Target, small ribosomal subunit protein bS20 from Finegoldia magna: MANIKSAIKRIDVTKLETARNKSKKSAIKTFIKKFEAAIEKNDKEDATKLFNLATKKIDQAASKNTISKNSAAKKISRMAKELNKLA

Starting nanobody binder, numbered sequentially along the chain: EVQLVESGGGTVQPGGSLRLSCEVSGTGFIIIAMGWDRQAPGKQRELVATIYVGGYKKYADSVKGRFAISRDKDKNTVYLEMNNLKPEDTAVYYCDVRTVPRRGDEMYYSWGQGTQVTVSS

Folding the sequences together gives this model.
């Protein structure tokens, strides 16, 4: 017996997960933008604070599979390089 | 290449304290995070604590309130203060470091040979 309920259920869960993931990815993007603005201003204190906030959000998203671990690592690596340049 | 030198393991009684340290050296990379894992016999390796270069700290639930991670930016040294130690904390503790090459985007994990912590009556 083909399971149409299973297919429908899977589609609904996917829509909810997609919307939730999009919202979390947008929040991460906002923190990264704020971090980049602090880098542009050469504001090491603000950039460090925002790096911490962004890193926390990215790490949380990766642990919940909202983003892949590779995507999380790439985002954190790029920000760390930018922050290192201010030093 | 990354080099790790860890120390501070030993045997203590329940309720005791130990301080682990790990010095990270080498060239050609930027340190992103430093931390500690542990592995008890017959169990999977688990994250104990991580500190990111910006100061964000992360702990396993089983050690929150008892362990404190910190780093010395001048020496690229990470510390783990372990207080109120319990028999279930007995494990080999590994220093780990997450790096990115100055040219490239690939994150690398490196870890030491481990140091034994034994909590026994």
């Amino acid at each position: 017996m083909a399971n149409i309920k299973s297919a429908i259920k899977r589609i609904d869960v996917t829509k909810l997960e997609t919307a939730r993931n999009k919202s979390k990815k947008s929040a991460i993007k906002t923190f990264i933008k704020k971090f980049e603005a602090a880098i542009e201003k050469n504001d090491k204190e603000d950039a460090t604070k925002l790096f911490n906030l962004a890193t926390k959000k990215i790490d949380q998203a990766a642990s919940k599979n909202t983003i892949s671990k590779n995507s999380a690592a790439k985002k954190i690596s790029r920000m760390a390089k930018e922050l290192n340049k201010l030093a | 290449e990354v080099q790790l030198v860890e120390s501070g393991g030993g045997t203590v009684q329940p309720g005791g304290s130990l301080r682990l340290s790990c010095e990270v050296s080498g060239t050609g990379f930027i340190i992103i995070a430093m931390g500690w894992d542990r592995q008890a016999p017959g169990k999977q390796r688990e994250l104990v604590a991580t500190i990111y270069v910006g100061g964000y700290k992360k702990y396993a639930d089983s050690v929150k309130g008892r362990f404190a991670i910190s780093r010395d930016k001048d020496k690229n040294t990470v510390y783990l203060e372990m207080n109120n130690l319990k028999p279930e904390d007995t494990a080999v503790y590994y220093c780990d470091v997450r790096t990115v090459p100055r040219r490239g985007d690939e994150m690398y994990y490196s870890w030491g040979q481990g140091t034994q912590v034994t909590v026994s009556s």

All structures and outcomes here are computed predictions, not experimental measurements.

## Round 1: position 105

Binder Asp105, in CDR3, forms a salt bridge with target Lys81. Should p.Asp105Gly be expected to bind worse than its parent, the starting design?

Prediction: Yes, worse, and the variant is dropped. It has no reliable modelled pose. Glycine cannot pair with a charged lysine, and this parent may depend on that pairing.

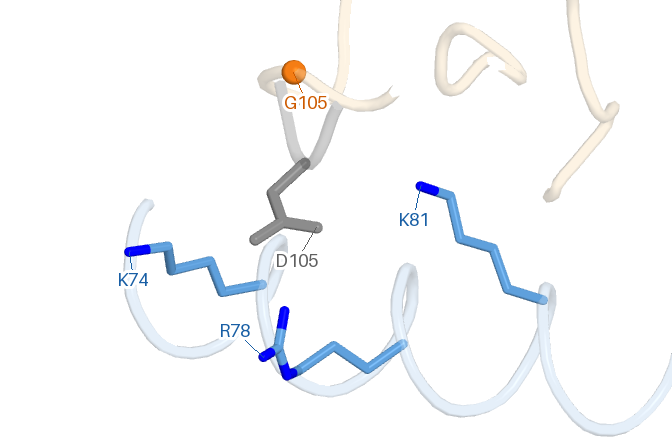
p.Asp105Gly on the parent's pose near target Lys74, Arg78 and Lys81, with the old side chain gray, the new orange and target residues blue. Throughout, dashed lines are the polar contacts of just the one model drawn; a bond that most other predictions lack is treated as absent in the text.

## Round 2: positions 54, 100, 102 and 107

In CDR2, Gly54 grazes target Thr48, Phe51 and Asn52. In CDR3, Val100 rests on target Ser77 and Lys81, Arg102 makes a backbone hydrogen bond to Lys81, and Met107 contacts Ala73. Would p.Gly54Thr, p.Val100Glu, p.Arg102Asn and p.Met107Phe together mature predicted affinity?

Prediction: No, they erode it sharply, and the parent stays. No dependable pose emerges. Crowding at 54 or a partly buried charge at 100 could be responsible, but neither is tested alone.

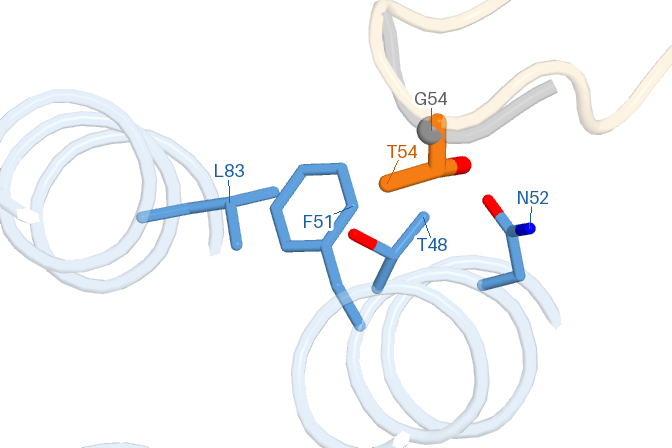
p.Gly54Thr on the parent's pose, with target Thr48, Phe51, Asn52 and Leu83.

## Round 3: positions 52, 101, 103 and 107

Binder Tyr52, in CDR2, lies against target Thr55. Pro101 has a backbone hydrogen bond to target Lys81, Arg103 brushes that lysine, and Met107 contacts Ala73. If we introduce p.Tyr52Thr, p.Pro101Tyr, p.Arg103Gln and p.Met107Gln, should we expect improvement?

Prediction: No, expect a decline, so the parent is kept. The pose is uncertain. Losing the ring at 52 and adding polarity at 107 may weaken packing, though the four effects cannot be separated.

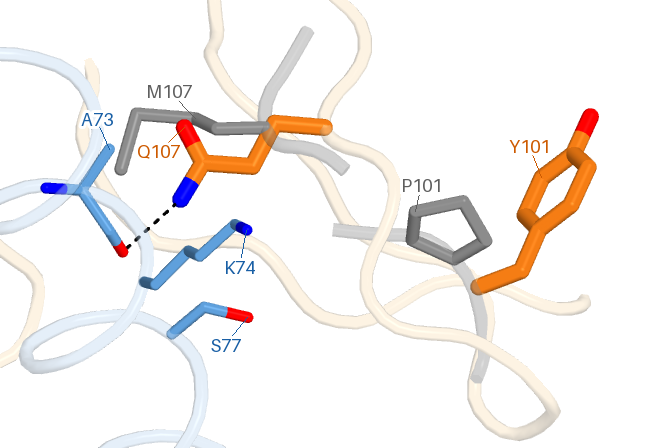
p.Met107Gln and p.Pro101Tyr, with target Ala73, Lys74 and Ser77.

## Round 4: positions 32 and 105

Ile32, in CDR1, sits on target Ser77, and Asp105 pairs with target Lys81. Is a variant with p.Ile32Val and p.Asp105Gly expected to bind worse than the parent?

Prediction: Yes, worse, and it is set aside. No convincing pose is found. Since p.Asp105Gly alone already hurts this parent, the result says little about valine at 32.

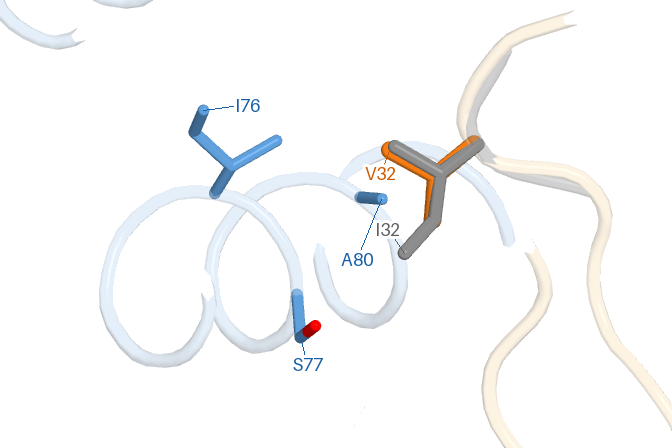
p.Ile32Val on the parent's pose, with target Ile76, Ser77 and Ala80.

## Round 5: positions 54, 55, 56 and 105

Binder Gly54 and Gly55 both skim target Asn52. Binder Tyr56 makes a backbone hydrogen bond to that asparagine and leans on target Thr55 and Lys56, while Asp105 pairs with Lys81. Would p.Gly54Ala, p.Gly55Leu, p.Tyr56Val and p.Asp105Tyr count as affinity-maturing in the model?

Prediction: No, affinity erodes, and the parent remains. The variant cannot be placed with confidence. It gives up two flexible glycines, a ring at 56 and a salt bridge, any of which might matter.

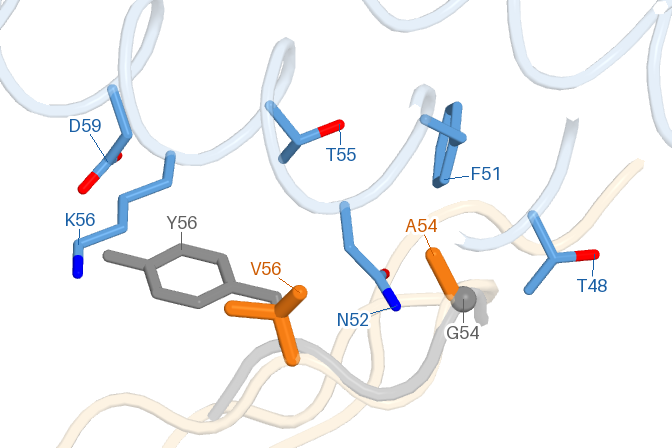
p.Tyr56Val and p.Gly54Ala on the parent's pose, with target Thr48, Phe51, Asn52, Thr55, Lys56 and Asp59.

## Round 6: position 56

Binder Tyr56 packs against target Thr55 and Lys56 and has a backbone hydrogen bond to Asn52. Should we expect p.Tyr56Arg to improve the binder?

Prediction: No, expect a decline; the tyrosine stays. Without a trustworthy pose, the reason is an inference: a ring can lie along the carbon chain of target Lys56, whereas arginine brings a like charge beside it.

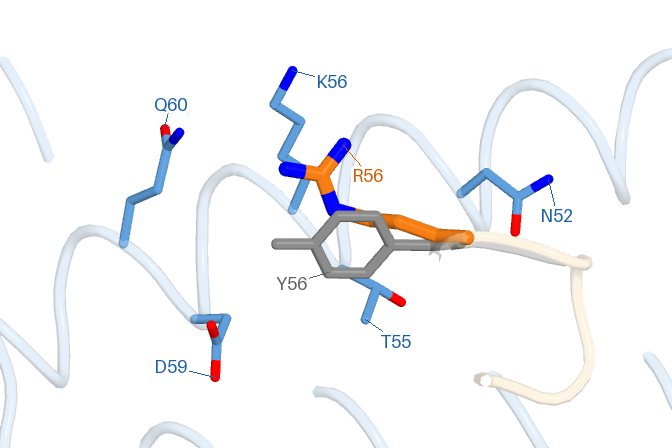
p.Tyr56Arg on the parent's pose, with target Asn52, Thr55, Lys56, Asp59 and Gln60.

## Round 7: position 102

Arg102 reaches target Lys81 through a backbone hydrogen bond. Should p.Arg102Leu be expected to bind worse than the parent?

Prediction: No, about the same, and the parent is retained. Leu102 keeps the hydrogen bond, presumably because it does not require the arginine side chain.

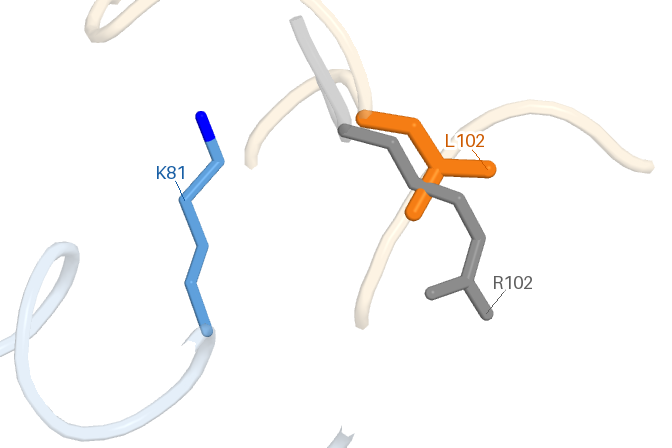
p.Arg102Leu beside target Lys81, with the parent laid onto the new pose.

## Round 8: positions 53 and 55

In CDR2, Val53 contacts target Phe51, and Gly55 lightly touches target Asn52. Would p.Val53Leu with p.Gly55Tyr mature predicted affinity?

Prediction: No, affinity erodes, and neither mutation is kept. The pose is unresolved. Both add bulk to a loop lying close to the target, so crowding is plausible at either site.

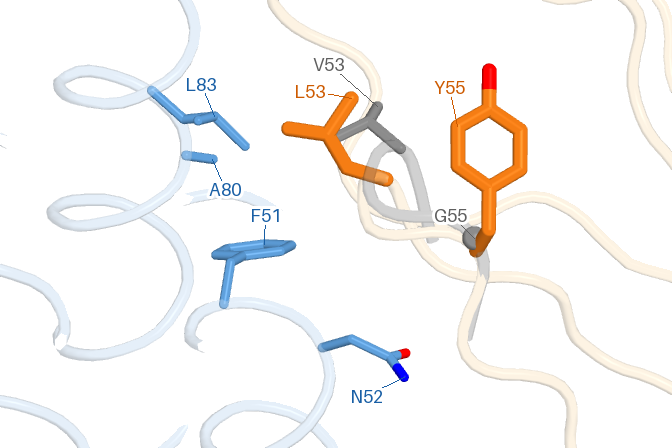
p.Val53Leu and p.Gly55Tyr, with target Phe51, Asn52, Ala80 and Leu83.

## Round 9: position 102

The parent still has Arg102 and its backbone hydrogen bond to target Lys81. If we introduce p.Arg102His, should we expect improvement?

Prediction: No, expect no meaningful change, so the parent stands. His102 preserves the bond. Arginine, leucine and histidine fare alike, suggesting that this side chain contributes little.

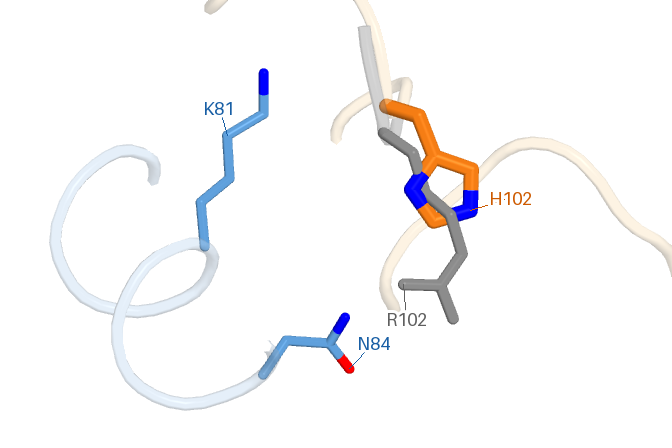
p.Arg102His near target Lys81 and Asn84, with the parent laid onto the new pose.

## Round 10: positions 30, 32, 52 and 101

In CDR1, Ile30 contacts target Lys81 and Asn84, and Ile32 contacts Ser77. Binder Tyr52 rests on target Thr55, and Pro101 has its backbone bond to Lys81. Is a variant with p.Ile30Thr, p.Ile32Val, p.Tyr52Phe and p.Pro101Ala expected to bind worse than the parent?

Prediction: No, it should bind better, and it becomes the parent. Thr30, Phe52 and Ala101 keep their predecessors' contacts. Val32 moves to target Ala80, and binder Asp105 gains packing against target Lys74. Slightly smaller side chains may let the loops settle more snugly, but this round credits no single mutation.

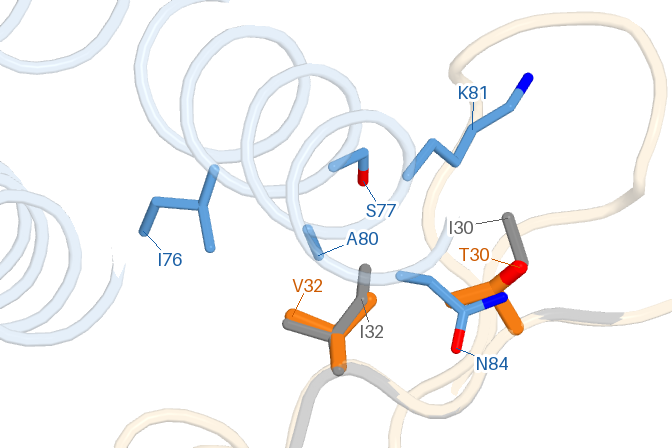
p.Ile30Thr and p.Ile32Val near target Ile76, Ser77, Ala80, Lys81 and Asn84, with the previous binder laid onto the new pose.

## Round 11: position 53

Binder Val53 packs against target Phe51. Would p.Val53Pro be an affinity-maturing change in the model?

Prediction: Yes, it matures affinity, and this variant is the new parent. Pro53 contacts target Phe51, Ile76 and Ala80 as the pose shifts. Binder Thr30 trades target Asn84 for Ser77, Val32 trades Ala80 for Ala73 and Ile76, and Val100 leaves Lys81. Proline's compact, nonpolar ring probably fits this hydrophobic patch between helices, and may also stiffen CDR2.

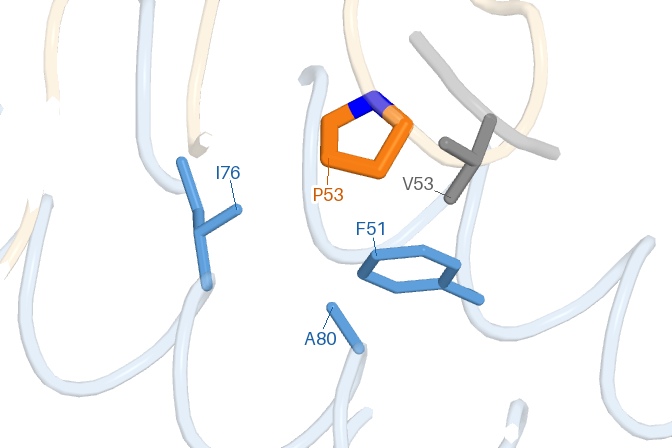
p.Val53Pro, with target Phe51, Ile76 and Ala80.

## Round 12: position 52

Binder Phe52 now spans target Thr55, Asp59 and Ile76. Should we expect improvement from p.Phe52Val?

Prediction: No, expect a steep decline; phenylalanine stays. The binder adopts a different pose, with Val52 against target Phe51. Valine is likely too short to cover the surface that the ring does.

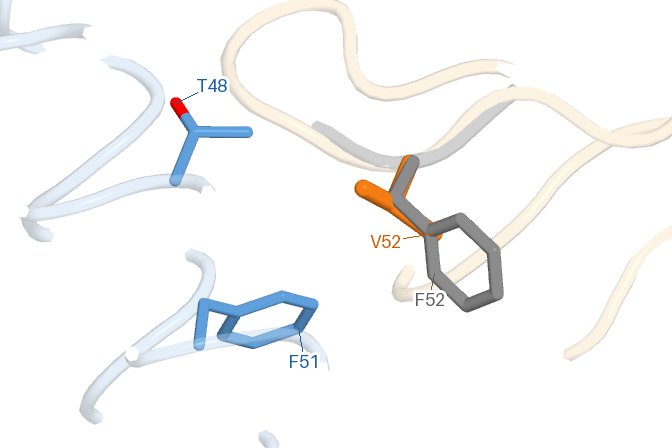
p.Phe52Val near target Thr48 and Phe51, with the parent laid onto the new pose.

## Round 13: positions 30, 52, 101 and 102

Binder Thr30 rests on target Ser77, and Phe52 on Thr55, Asp59 and Ile76. Ala101 now has no consistent contact, and Arg102 only grazes target Lys81. Should p.Thr30Ile, p.Phe52Tyr, p.Ala101Pro and p.Arg102Asp together be expected to bind worse than the parent?

Prediction: Yes, far worse, and the variant is discarded. It yields no credible pose. Three mutations restore starting residues, which may not suit the shifted interface, but their individual effects are hidden.

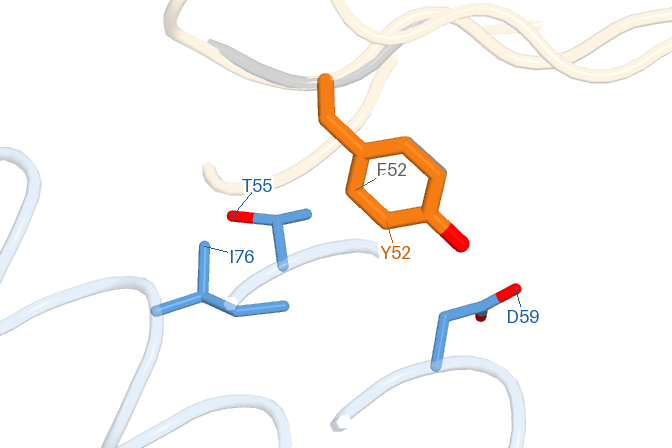
p.Phe52Tyr on the parent's pose, with target Thr55, Asp59 and Ile76.

## Round 14: position 52

Binder Phe52 lies across target Thr55, Asp59 and Ile76. Would p.Phe52Tyr alone mature predicted affinity?

Prediction: No, it erodes affinity severely, and the parent is kept. The pose shifts, and Tyr52 packs against Thr55 and Ile76 but no longer Asp59. Binder Pro53 loses target Ile76, Val32 loses Ala73, and Thr30 moves from Ser77 to Asn84. Binder Tyr56 gains packing on Thr55 and a hydrogen bond to Asp59, evidently without compensating. The added hydroxyl seems to disturb a close fit, and could by itself explain round 13.

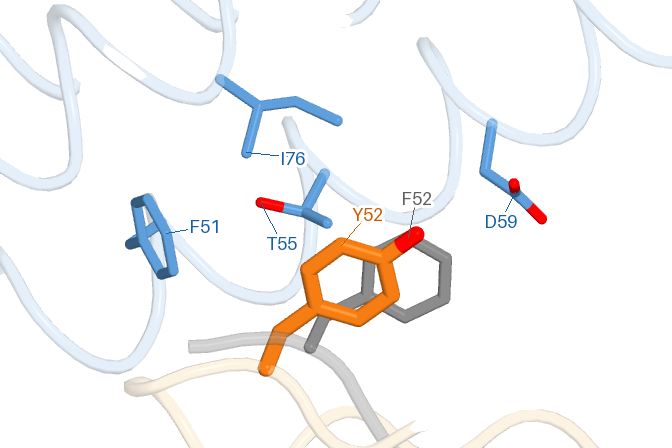
p.Phe52Tyr, with target Phe51, Thr55, Asp59 and Ile76.

## Round 15: positions 32, 52, 102 and 103

Binder Val32 contacts target Ala73, Ile76 and Ser77, and Phe52 contacts Thr55, Asp59 and Ile76. Arg102 brushes target Lys81, while Arg103 has no stable partner. If we introduce p.Val32Ile, p.Phe52Tyr, p.Arg102Asp and p.Arg103Ser, should we expect improvement?

Prediction: No, expect a large decline, leaving the parent in place. The mutated positions keep their contacts, and Tyr52 even adds a hydrogen bond to target Asp59. Yet binder Pro53 again loses target Ile76. With round 14, this suggests that the tyrosine costs more in hydrophobic packing than a hydrogen bond repays.

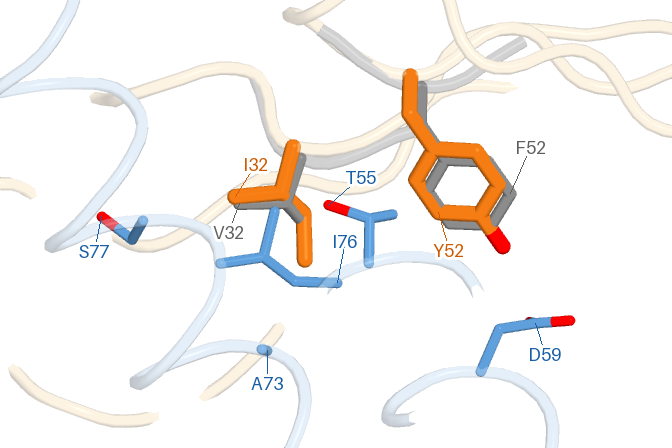
p.Phe52Tyr and p.Val32Ile, with target Thr55, Asp59, Ala73, Ile76 and Ser77.

## Round 16: positions 105 and 109

In CDR3, Asp105 now packs against target Lys74, and Tyr109 just reaches target Lys69. Is a variant with p.Asp105Gly and p.Tyr109His expected to bind worse than the parent?

Prediction: No, it should bind better, and both mutations are kept. Gly105 only skims Lys74 and His109 has no lasting contact, so contacts do not explain the gain, and neither mutation can claim it alone. Unlike in round 1, Asp105 has no salt bridge to target Lys81 to lose, which may make glycine acceptable.

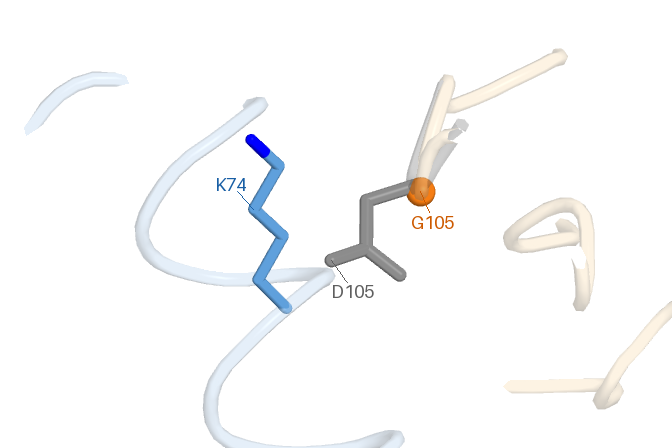
p.Asp105Gly, with target Lys74.

## What the target favors

The best design comes from round 16 and carries p.Ile30Thr, p.Ile32Val, p.Tyr52Phe, p.Val53Pro, p.Pro101Ala, p.Asp105Gly and p.Tyr109His. It is predicted to bind far better than the start, with a confidently modelled interface.

Final sequence: EVQLVESGGGTVQPGGSLRLSCEVSGTGFTIVAMGWDRQAPGKQRELVATIFPGGYKKYADSVKGRFAISRDKDKNTVYLEMNNLKPEDTAVYYCDVRTVARRGGEMYHSWGQGTQVTVSS

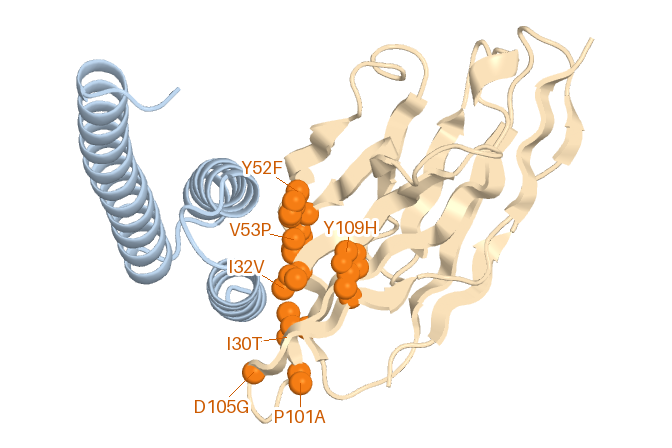
The final complex, with the target pale blue, the binder pale orange and side chains that differ from the start as orange spheres.

The predictions favor close, largely nonpolar packing on the target's helices, centred on Ile76. The clearest preferences are in CDR2: phenylalanine at binder position 52, across target Thr55, Asp59 and Ile76, and proline at 53, against Phe51, Ile76 and Ala80. Binder Gly54, Gly55 and Tyr56 make backbone hydrogen bonds to target Asn52, and the Tyr56 ring packs against Asn52 and Lys56. Binder Lys58, never mutated, forms a salt bridge with target Asp59.

Small or nonpolar side chains cover the helix from target Lys69 to Ser77: binder Thr30 on Ser77, Val32 on Ala73, Ile76 and Ser77, Val100 on Ala73 and Ser77, and Met107 on Lys69 and Ala73. None is tested singly, so these preferences are less certain. Binder position 102 tolerates leucine or histidine in the starting design, and the value of aspartate at 105 appears to depend on the pose.

The predictions argue against valine or tyrosine at binder position 52 once Pro53 is present, and against arginine at 56. More tentatively, they disfavor enlarging Gly54 or Gly55, which are changed only alongside other mutations.